The target was a DUF695 domain-containing protein from Bacteroidota.

Target sequence: MEELYVNREIRETLIDLAVENKTITFSRLNTGSDTGYNFQIPSDRDEFYEDLEAISLSEVKNGRPPLSSLVVYKGGSSSKPILEGFYDMCEELYDLSPETTKPNSKFLKSLQLKCHEYWKITDNFREFGPKNR

Starting nanobody binder, numbered sequentially along the chain: QVQLVESGGGLVQPGGSLRLSCVDSRSLVNRFFSNWYRQAPGKERELVAALTVTGKTNYADSVKGRFTISRDNAKNTVYLQMRDLKPEDTAVYYCNLYSLLLRRASPWGQGTQVTVSS

The predicted pose of the binder on its target:
Amino acid sequence: MEELYVNREIRETLIDLAVENKTITFSRLNTGSDTGYNFQIPSDRDEFYEDLEAISLSEVKNGRPPLSSLVVYKGGSSSKPILEGFYDMCEELYDLSPETTKPNSKFLKSLQLKCHEYWKITDNFREFGPKNR
Amino acid sequence: QVQLVESGGGLVQPGGSLRLSCVDSRSLVNRFFSNWYRQAPGKERELVAALTVTGKTNYADSVKGRFTISRDNAKNTVYLQMRDLKPEDTAVYYCNLYSLLLRRASPWGQGTQVTVSS
């Protein structure tokens, strides 16, 4: 099966956050991952979100939890449009009905917890995580 | 930016076959839903075939059993194999990619004309 190309800087930042029991906003993830994307440019923002989608697709296809669950909105409009699309992605990847995923903060939290649990396991981090740690 | 180029259209007799190609310059065809649409003169653009990232397919009723959507990731290409073509299939055919996370389709390309006529 062909391997998806994923943005390693974003992926490794998310893994470090998973180990630390943290979540992050989209803009802070972009800055913290040194992507060079400028969120004032709509096409850059779209490319960043596409990179997140590819990361989660790759993780789930390899039996690992979707790292994009750790990326959250700050403030009041947390469901649109990116968060709602996260559930669409999960429905496709896990073959789930919308009743299982939406509106369900418990579902999102369970995936976040799986990320935290998975990456704190030393063998998982050593095998699949950043190599320069 | 995604740049999609459709090709493979032409003039064909009823009952004939064509294979349309949609080439993605960014090599993203395996990361997104891939769709084929068509638009006949004076009509709205309609979905013809869809292929999901997990390999599921959907077809418009008017083309089921005659059209097949597929993807070749090594060539960054989505195909629409059309068989048993009918005058009603005459249209400009467009492809696009759809991101689940963004809930957004790629911009339309120029399309490729398919004309079914004796």
């Amino acid at each position: 099966m062909e391997e998806l190309y994923v943005n390693r800087e974003i992926r490794e930042t998310l893994i470090d956050l998973a180990v630390e029991n943290k979540t992050i906003t989209f803009s802070r993830l972009n800055t913290g991952s040194d992507t060079g994307y400028n969120f004032q440019i709509p096409s850059d923002r779209d490319e960043f979100y596409e990179d997140l989608e590819a990361i989660s697709l790759s993780e789930v296809k390899n039996g690992r939890p979707p790292l994009s669950s750790l990326v959250v909105y700050k403030g009041g409009s947390s469901s649109k449009p990116i968060l709602e699309g996260f559930y669409d992605m999960c429905e496709e990847l896990y073959d789930l009905s919308p009743e299982t995923t939406k509106p369900n903060s418990k579902f999102l939290k369970s995936l976040q917890l799986k990320c935290h649990e998975y990456w704190k396991i030393t063998d998982n981090f050593r095998e699949f995580g950043p190599k320069n740690r | 930016q995604v740049q999609l180029v459709e090709s493979g259209g032409g003039l064909v007799q009823p009952g004939g076959s064509l294979r349309l190609s949609c080439v993605d310059s960014r090599s993203l065809v395996n990361r997104f839903f891939s769709n084929w649409y068509r638009q006949a003169p004076g009509k709205e653009r309609e979905l013809v075939a869809a292929l999901t990232v997990t390999g599921k397919t959907n077809y418009a009723d008017s083309v089921k059993g005659r059209f097949t959507i597929s993807r070749d990731n090594a060539k960054n290409t989505v195909y629409l194999q059309m068989r048993d073509l009918k005058p009603e299939d005459t249209a400009v055919y467009y492809c696009n990619l759809y991101s689940l996370l963004l809930r957004r389709a790629s911009p339309w390309g120029q399309g490729t004309q398919v004309t079914v006529s004796s």

All structures and outcomes described here were computed, and none was measured in the laboratory.

## Candidate 1: Leu102 to Phe

Leu102, in the binder's CDR3, lay against the target's Asp46, Tyr49, Glu50 and Ile82. The predicted outcome of changing it to Phe, compared with the starting design, was a loss of binding. The variant could not be placed reliably on the target, so the reason was uncertain, but a rigid ring may have fitted this site poorly. The starting design remained the running best.

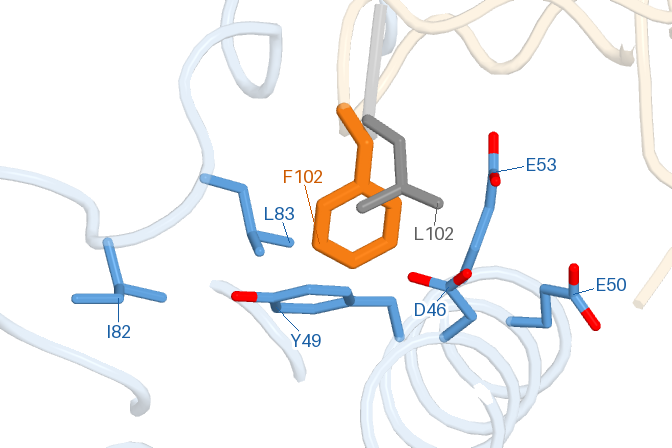
Leu102 to Phe, with the old side chain in gray, the new one in orange, and target residues including Asp46, Tyr49, Glu50 and Ile82 in blue. Dashes in these pictures mark polar contacts in a single prediction; a bond that most other predictions lack is treated as absent in the text.

## Candidate 2: Leu100 to Arg, Arg104 to Asn

In CDR3, Leu100 touched the target's Asp88, Met89 and Glu92 and hydrogen-bonded through its backbone to Glu53, while Arg104 formed a salt bridge with target Asp46. The edits were expected to lower affinity sharply and were discarded. No dependable binding mode emerged. Putting a charge beside target Met89, giving up the salt bridge, or both could have been responsible.

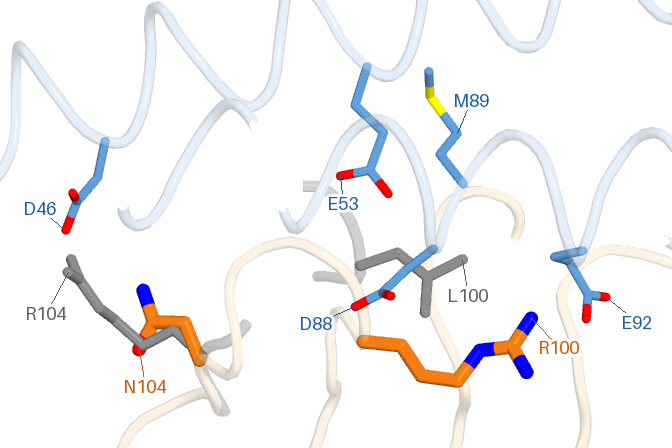
Leu100 to Arg and Arg104 to Asn, laid onto the earlier design's pose beside target Asp46, Glu53, Asp88, Met89 and Glu92.

## Candidate 3: Arg26 to Asn, Thr54 to Asn

Arg26 in CDR1 formed a salt bridge with target Glu47. Thr54 in CDR2 rested on target Glu92, hydrogen-bonding to it through both backbone and side chain. The variant was predicted to bind less avidly than the running best and was set aside. Asn26 made no lasting contact, and Asn54 bonded only to the backbone of Glu92. Although binder Arg31 gained a salt bridge to target Glu50, this apparently did not compensate.

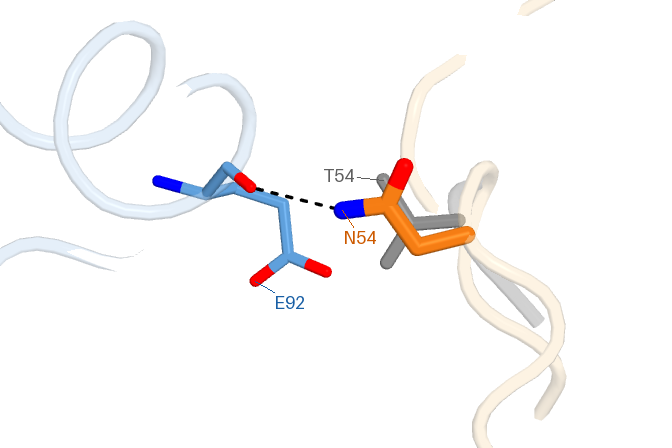
Thr54 to Asn beside target Glu92.

## Candidate 4: Ser99 to Asp, Arg104 to Lys

In CDR3, Ser99 hydrogen-bonded to target Glu53, and Arg104 paired with target Asp46. Against the running best, the computed outcome was a large loss, and neither edit was kept. The model gave no trustworthy arrangement of the complex. Because Lys preserved the positive charge, repulsion between Asp99 and target Glu53 was the more plausible cause, though the edits were not separated here.

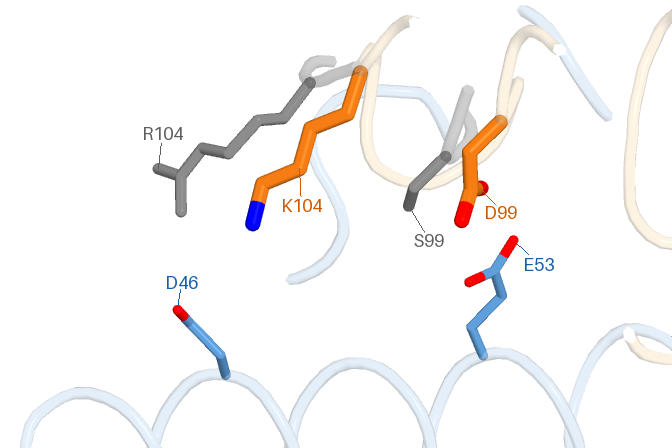
Ser99 to Asp and Arg104 to Lys, with target Asp46 and Glu53.

## Candidate 5: Phe32 to Leu, Gly55 to Asp

Phe32 in CDR1 leaned on target Glu50, whereas Gly55 in CDR2 had no stable partner. These edits were expected to raise affinity, and the variant became the running best.

Leu32 only grazed target Glu53, and Asp55 made no consistent contact. Elsewhere, the backbone of binder Val53 gained a hydrogen bond to target Lys61, while binder Asn73 let go of target Glu2. The edited residues' own contacts did not explain the gain, which may have come from the loops settling differently.

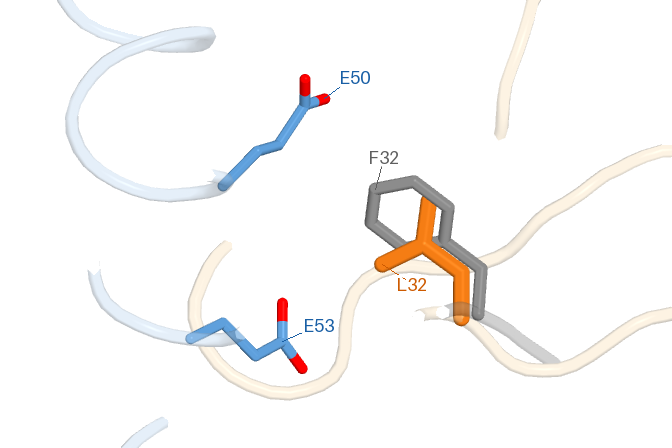
Phe32 to Leu near target Glu50 and Glu53.

## Candidate 6: Leu100 to Ile, Leu101 to Phe

Binder Leu100 lay on target Asp88, Met89 and Glu92, and its CDR3 neighbor Leu101 nestled among target Tyr49, Leu52, Glu53 and Phe86. Both backbones hydrogen-bonded to Glu53. The variant was predicted to bind less tightly than the running best and was dropped.

Ile100 traded target Glu92 for Gly85. Phe101 reached additional target residues, including Ser68, Ile82 and Met89, but lost Tyr49 and the backbone bond. The larger ring may have won new packing at the expense of loop geometry, although the branching of Ile could also have contributed.

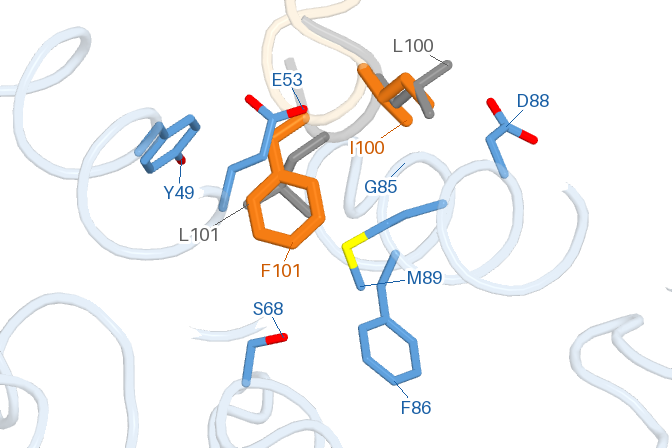
Leu100 to Ile and Leu101 to Phe among target Tyr49, Glu53, Ser68, Gly85, Phe86, Asp88 and Met89.

## Candidate 7: Leu32 to Glu, Lys56 to His

Leu32 in CDR1 brushed target Glu53, and Lys56 in CDR2 made salt bridges with target Glu92 and Asp95. The predicted result was a heavy loss relative to the running best, which stood. Glu32 sat near the like charges of target Glu50 and Glu53, and His56 held no steady contact. The pair probably added repulsion in one acidic patch while removing attraction in another.

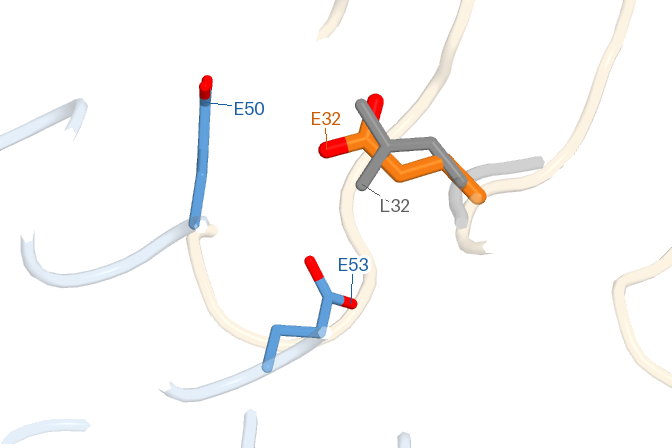
Leu32 to Glu near target Glu50 and Glu53.

## Candidate 8: Asn30 to Asp, Arg104 to Lys

Asn30 in CDR1 touched target Leu4, and Arg104 in CDR3 paired with target Asp46. The edits were expected to increase affinity, and both were carried forward.

Asp30 and Lys104 kept those same contacts. Binder Arg31 exchanged a salt bridge with target Asp51 for a hydrogen bond to the backbone of Tyr5, and binder Leu101 met target Leu83. These shifts may have helped, but neither edit could be credited alone. The tolerance of Lys104 did strengthen the case against Asp99 in candidate 4.

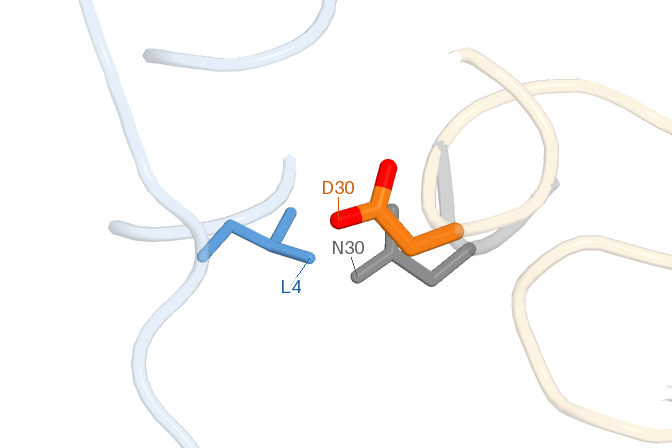
Asn30 to Asp beside target Leu4.

## Candidate 9: Val53 to Ile, Lys104 to Ser

Val53 in CDR2 contacted target Leu57 and Glu92, with a backbone hydrogen bond to Lys61, and binder Lys104 bridged to target Asp46. The variant was predicted to bind far less avidly than the running best and was rejected. Ile53 kept the packing but not the hydrogen bond, Ser104 found no partner, and binder Leu101 lost its backbone bond to target Glu53. The missing polar links probably accounted for the decline.

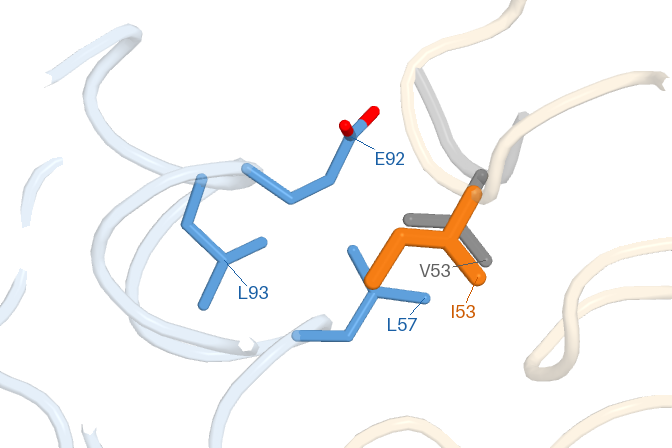
Val53 to Ile with target Leu57, Glu92 and Leu93.

## Candidate 10: Leu100 to Asp, Leu102 to Ala

In CDR3, Leu100 covered target Asp88, Met89 and Glu92, and Leu102 covered target Asp46, Tyr49 and Glu50. The modelled outcome was a large loss, leaving the running best unchanged. No convincing complex was obtained. Both edits removed nonpolar surface, and Asp100 would presumably have been repelled by the target's nearby carboxylates.

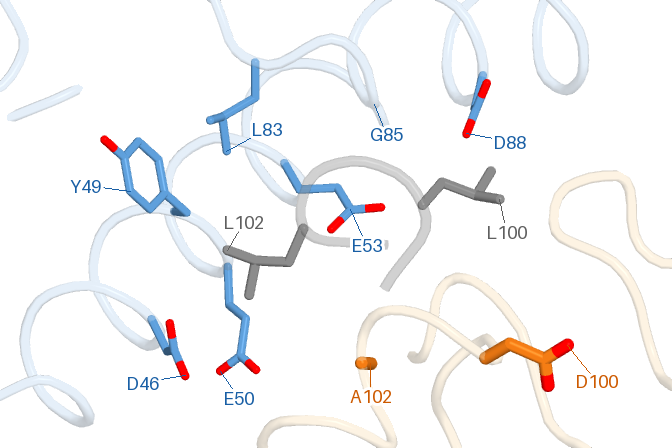
Leu100 to Asp and Leu102 to Ala, laid onto the earlier design's pose near target residues including Asp46, Tyr49, Glu50, Glu53 and Asp88.

## Candidate 11: Leu102 to Arg

Binder Leu102 lay against an aromatic target residue, Tyr49, and the acidic Asp46 and Glu50. Arg at this position was expected to lower affinity and was not adopted. It formed salt bridges with both acids and still touched Tyr49, but no longer packed against Glu50, and binder Leu101 lost its own contact with Tyr49. Charged groups must shed water to pair, so the new bridges may have been worth less than the packing they displaced.

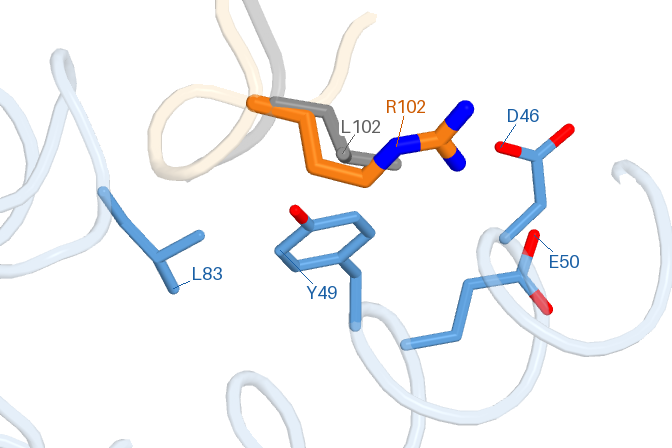
Leu102 to Arg with target Asp46, Tyr49, Glu50 and Leu83.

## Candidate 12: Arg26 to Gly, Leu28 to Tyr

In CDR1, Arg26 by now made salt bridges with target Glu47 and Glu50, while Leu28 only skimmed Glu50. The variant was predicted to bind much more weakly than the running best and was discarded. Gly26 lost hold of the target, and Tyr28 engaged it no more than Leu had. Removal of the salt bridges was the likeliest cause, perhaps compounded by a more flexible loop.

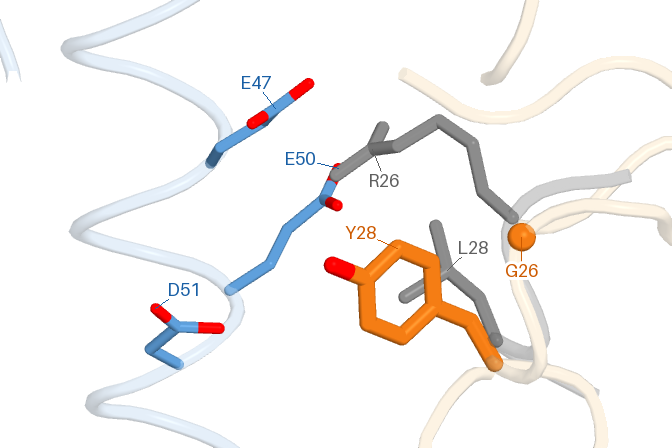
Arg26 to Gly and Leu28 to Tyr near target Glu47, Glu50 and Asp51.

## Candidate 13: Leu100 to Tyr, Leu102 to Lys

Binder Leu100 rested on target Asp88, Met89 and Glu92, and Leu102 on target Asp46, Tyr49 and Glu50. Compared with the running best, the prediction was a loss, and the edits were left behind.

Both new residues kept the old partners, and Lys102 added a salt bridge with Glu50. Elsewhere, binder Phe33 parted from target Glu92, and binder Leu101 from target Leu83. The larger side chains may have disturbed the surrounding fit.

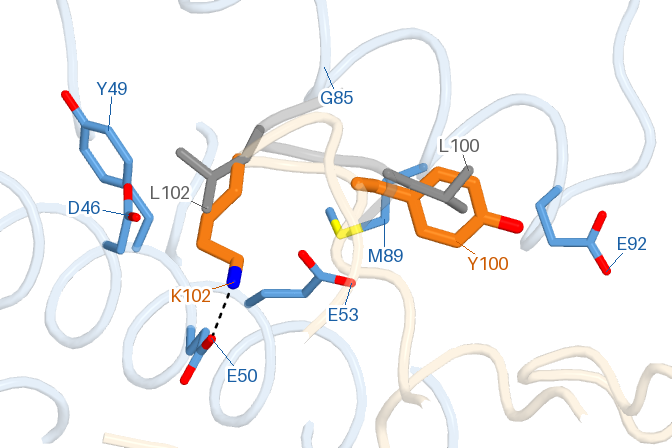
Leu100 to Tyr and Leu102 to Lys among target residues including Asp46, Tyr49, Glu50, Glu53, Met89 and Glu92.

## Candidate 14: Leu102 to Met, Lys104 to Arg

In CDR3, Leu102 touched target Asp46, Tyr49 and Glu50, and Lys104 paired with Asp46. The edits were expected to leave affinity about the same, so the running best was retained. Met102 and Arg104 reproduced the old contacts, and binder Leu28 settled against target Glu50. Either both conservative edits were neutral, or their effects cancelled.

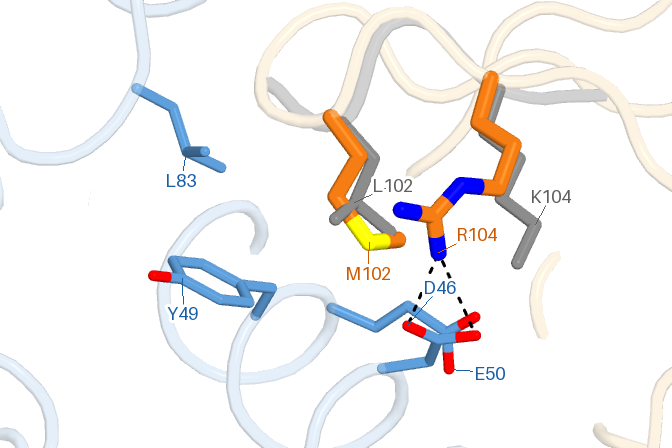
Leu102 to Met and Lys104 to Arg, with target Asp46, Tyr49, Glu50 and Leu83.

## Candidate 15: Leu102 to Met

Binder Leu102, still against target Asp46, Tyr49 and Glu50, was this time changed alone. The variant was predicted to bind more avidly than the running best and replaced it.

Met102 kept the same partners, binder Leu28 again met target Glu50, and binder Arg103 was no longer close to the like charge of the target's Lys102. A flexible, uncharged chain may have followed this surface better than the branched, aromatic or charged alternatives. The comparison with candidate 14 suggested that Arg104 had offset the benefit, although the contacts did not show why.

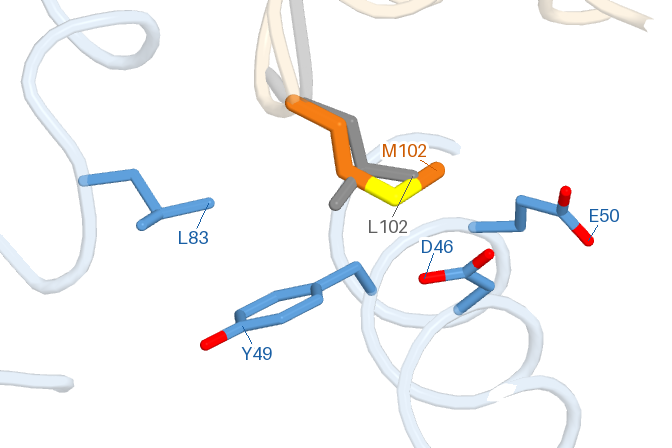
Leu102 to Met with target Asp46, Tyr49, Glu50 and Leu83.

## Candidate 16: Arg103 to Ala

Arg103 in CDR3 lay along target Glu84 and Gly85 and formed a salt bridge with Asp88. The predicted outcome against the running best was a large loss, and Arg was kept. The variant had no well-defined position on the target. Ala could supply neither the charge nor the reach of Arg, which probably helped to anchor the loop.

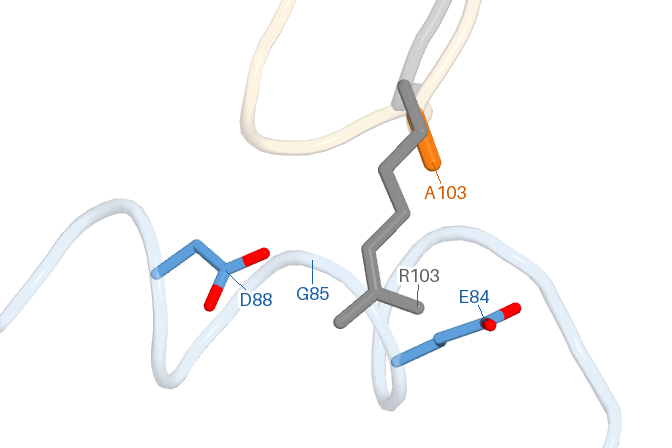
Arg103 to Ala beside target Glu84, Gly85 and Asp88.

## The overall best and what the target favored

Candidate 15 was the overall best and was predicted to bind far better than the starting design. It carried Asn30 to Asp, Phe32 to Leu, Gly55 to Asp, Leu102 to Met and Arg104 to Lys.

Final sequence: QVQLVESGGGLVQPGGSLRLSCVDSRSLVDRLFSNWYRQAPGKERELVAALTVTDKTNYADSVKGRFTISRDNAKNTVYLQMRDLKPEDTAVYYCNLYSLLMRKASPWGQGTQVTVSS

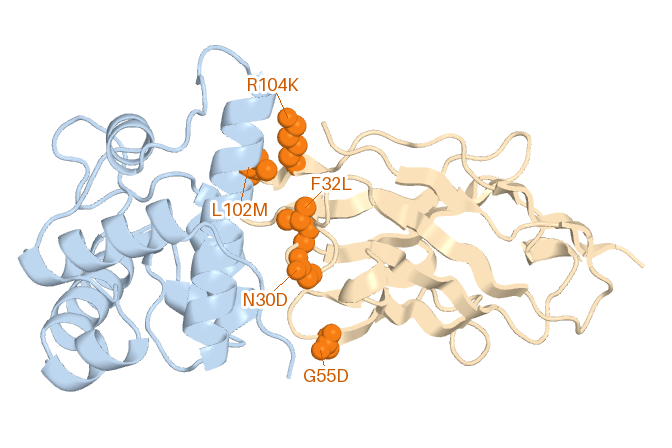
The final complex, with the target in pale blue, the binder in pale orange and the side chains that differ from the start as orange spheres.

The predictions favored a nonpolar CDR3 center set against the target's helices. The binder did best with Leu100 on target Met89, Leu101 among target Tyr49, Leu52, Leu83 and Phe86, and Met102 across Tyr49. Binder Ser99 and the backbones of Leu100 and Leu101 hydrogen-bonded to target Glu53.

Around this center, the predictions favored positive binder side chains facing target acids: Arg26 with Glu47 and Glu50, Lys56 with Glu92 and Asp95, Arg103 with Asp88, and Lys104 with Asp46. Small CDR2 residues completed the interface, with Thr52 and Thr54 hydrogen-bonding to target Glu92 and Val53 lying on target Leu57.

The changes to avoid, many inferred from paired edits, were removing those positive charges, placing acids at binder positions 32, 99 or 100, and introducing aromatic or charged side chains at positions 100 to 102. Acids were tolerated at binder positions 30 and 55, where they contacted no target carboxylate. Acidic as this site was, the predictions favored keeping positive charge around its edge and aliphatic side chains at its center.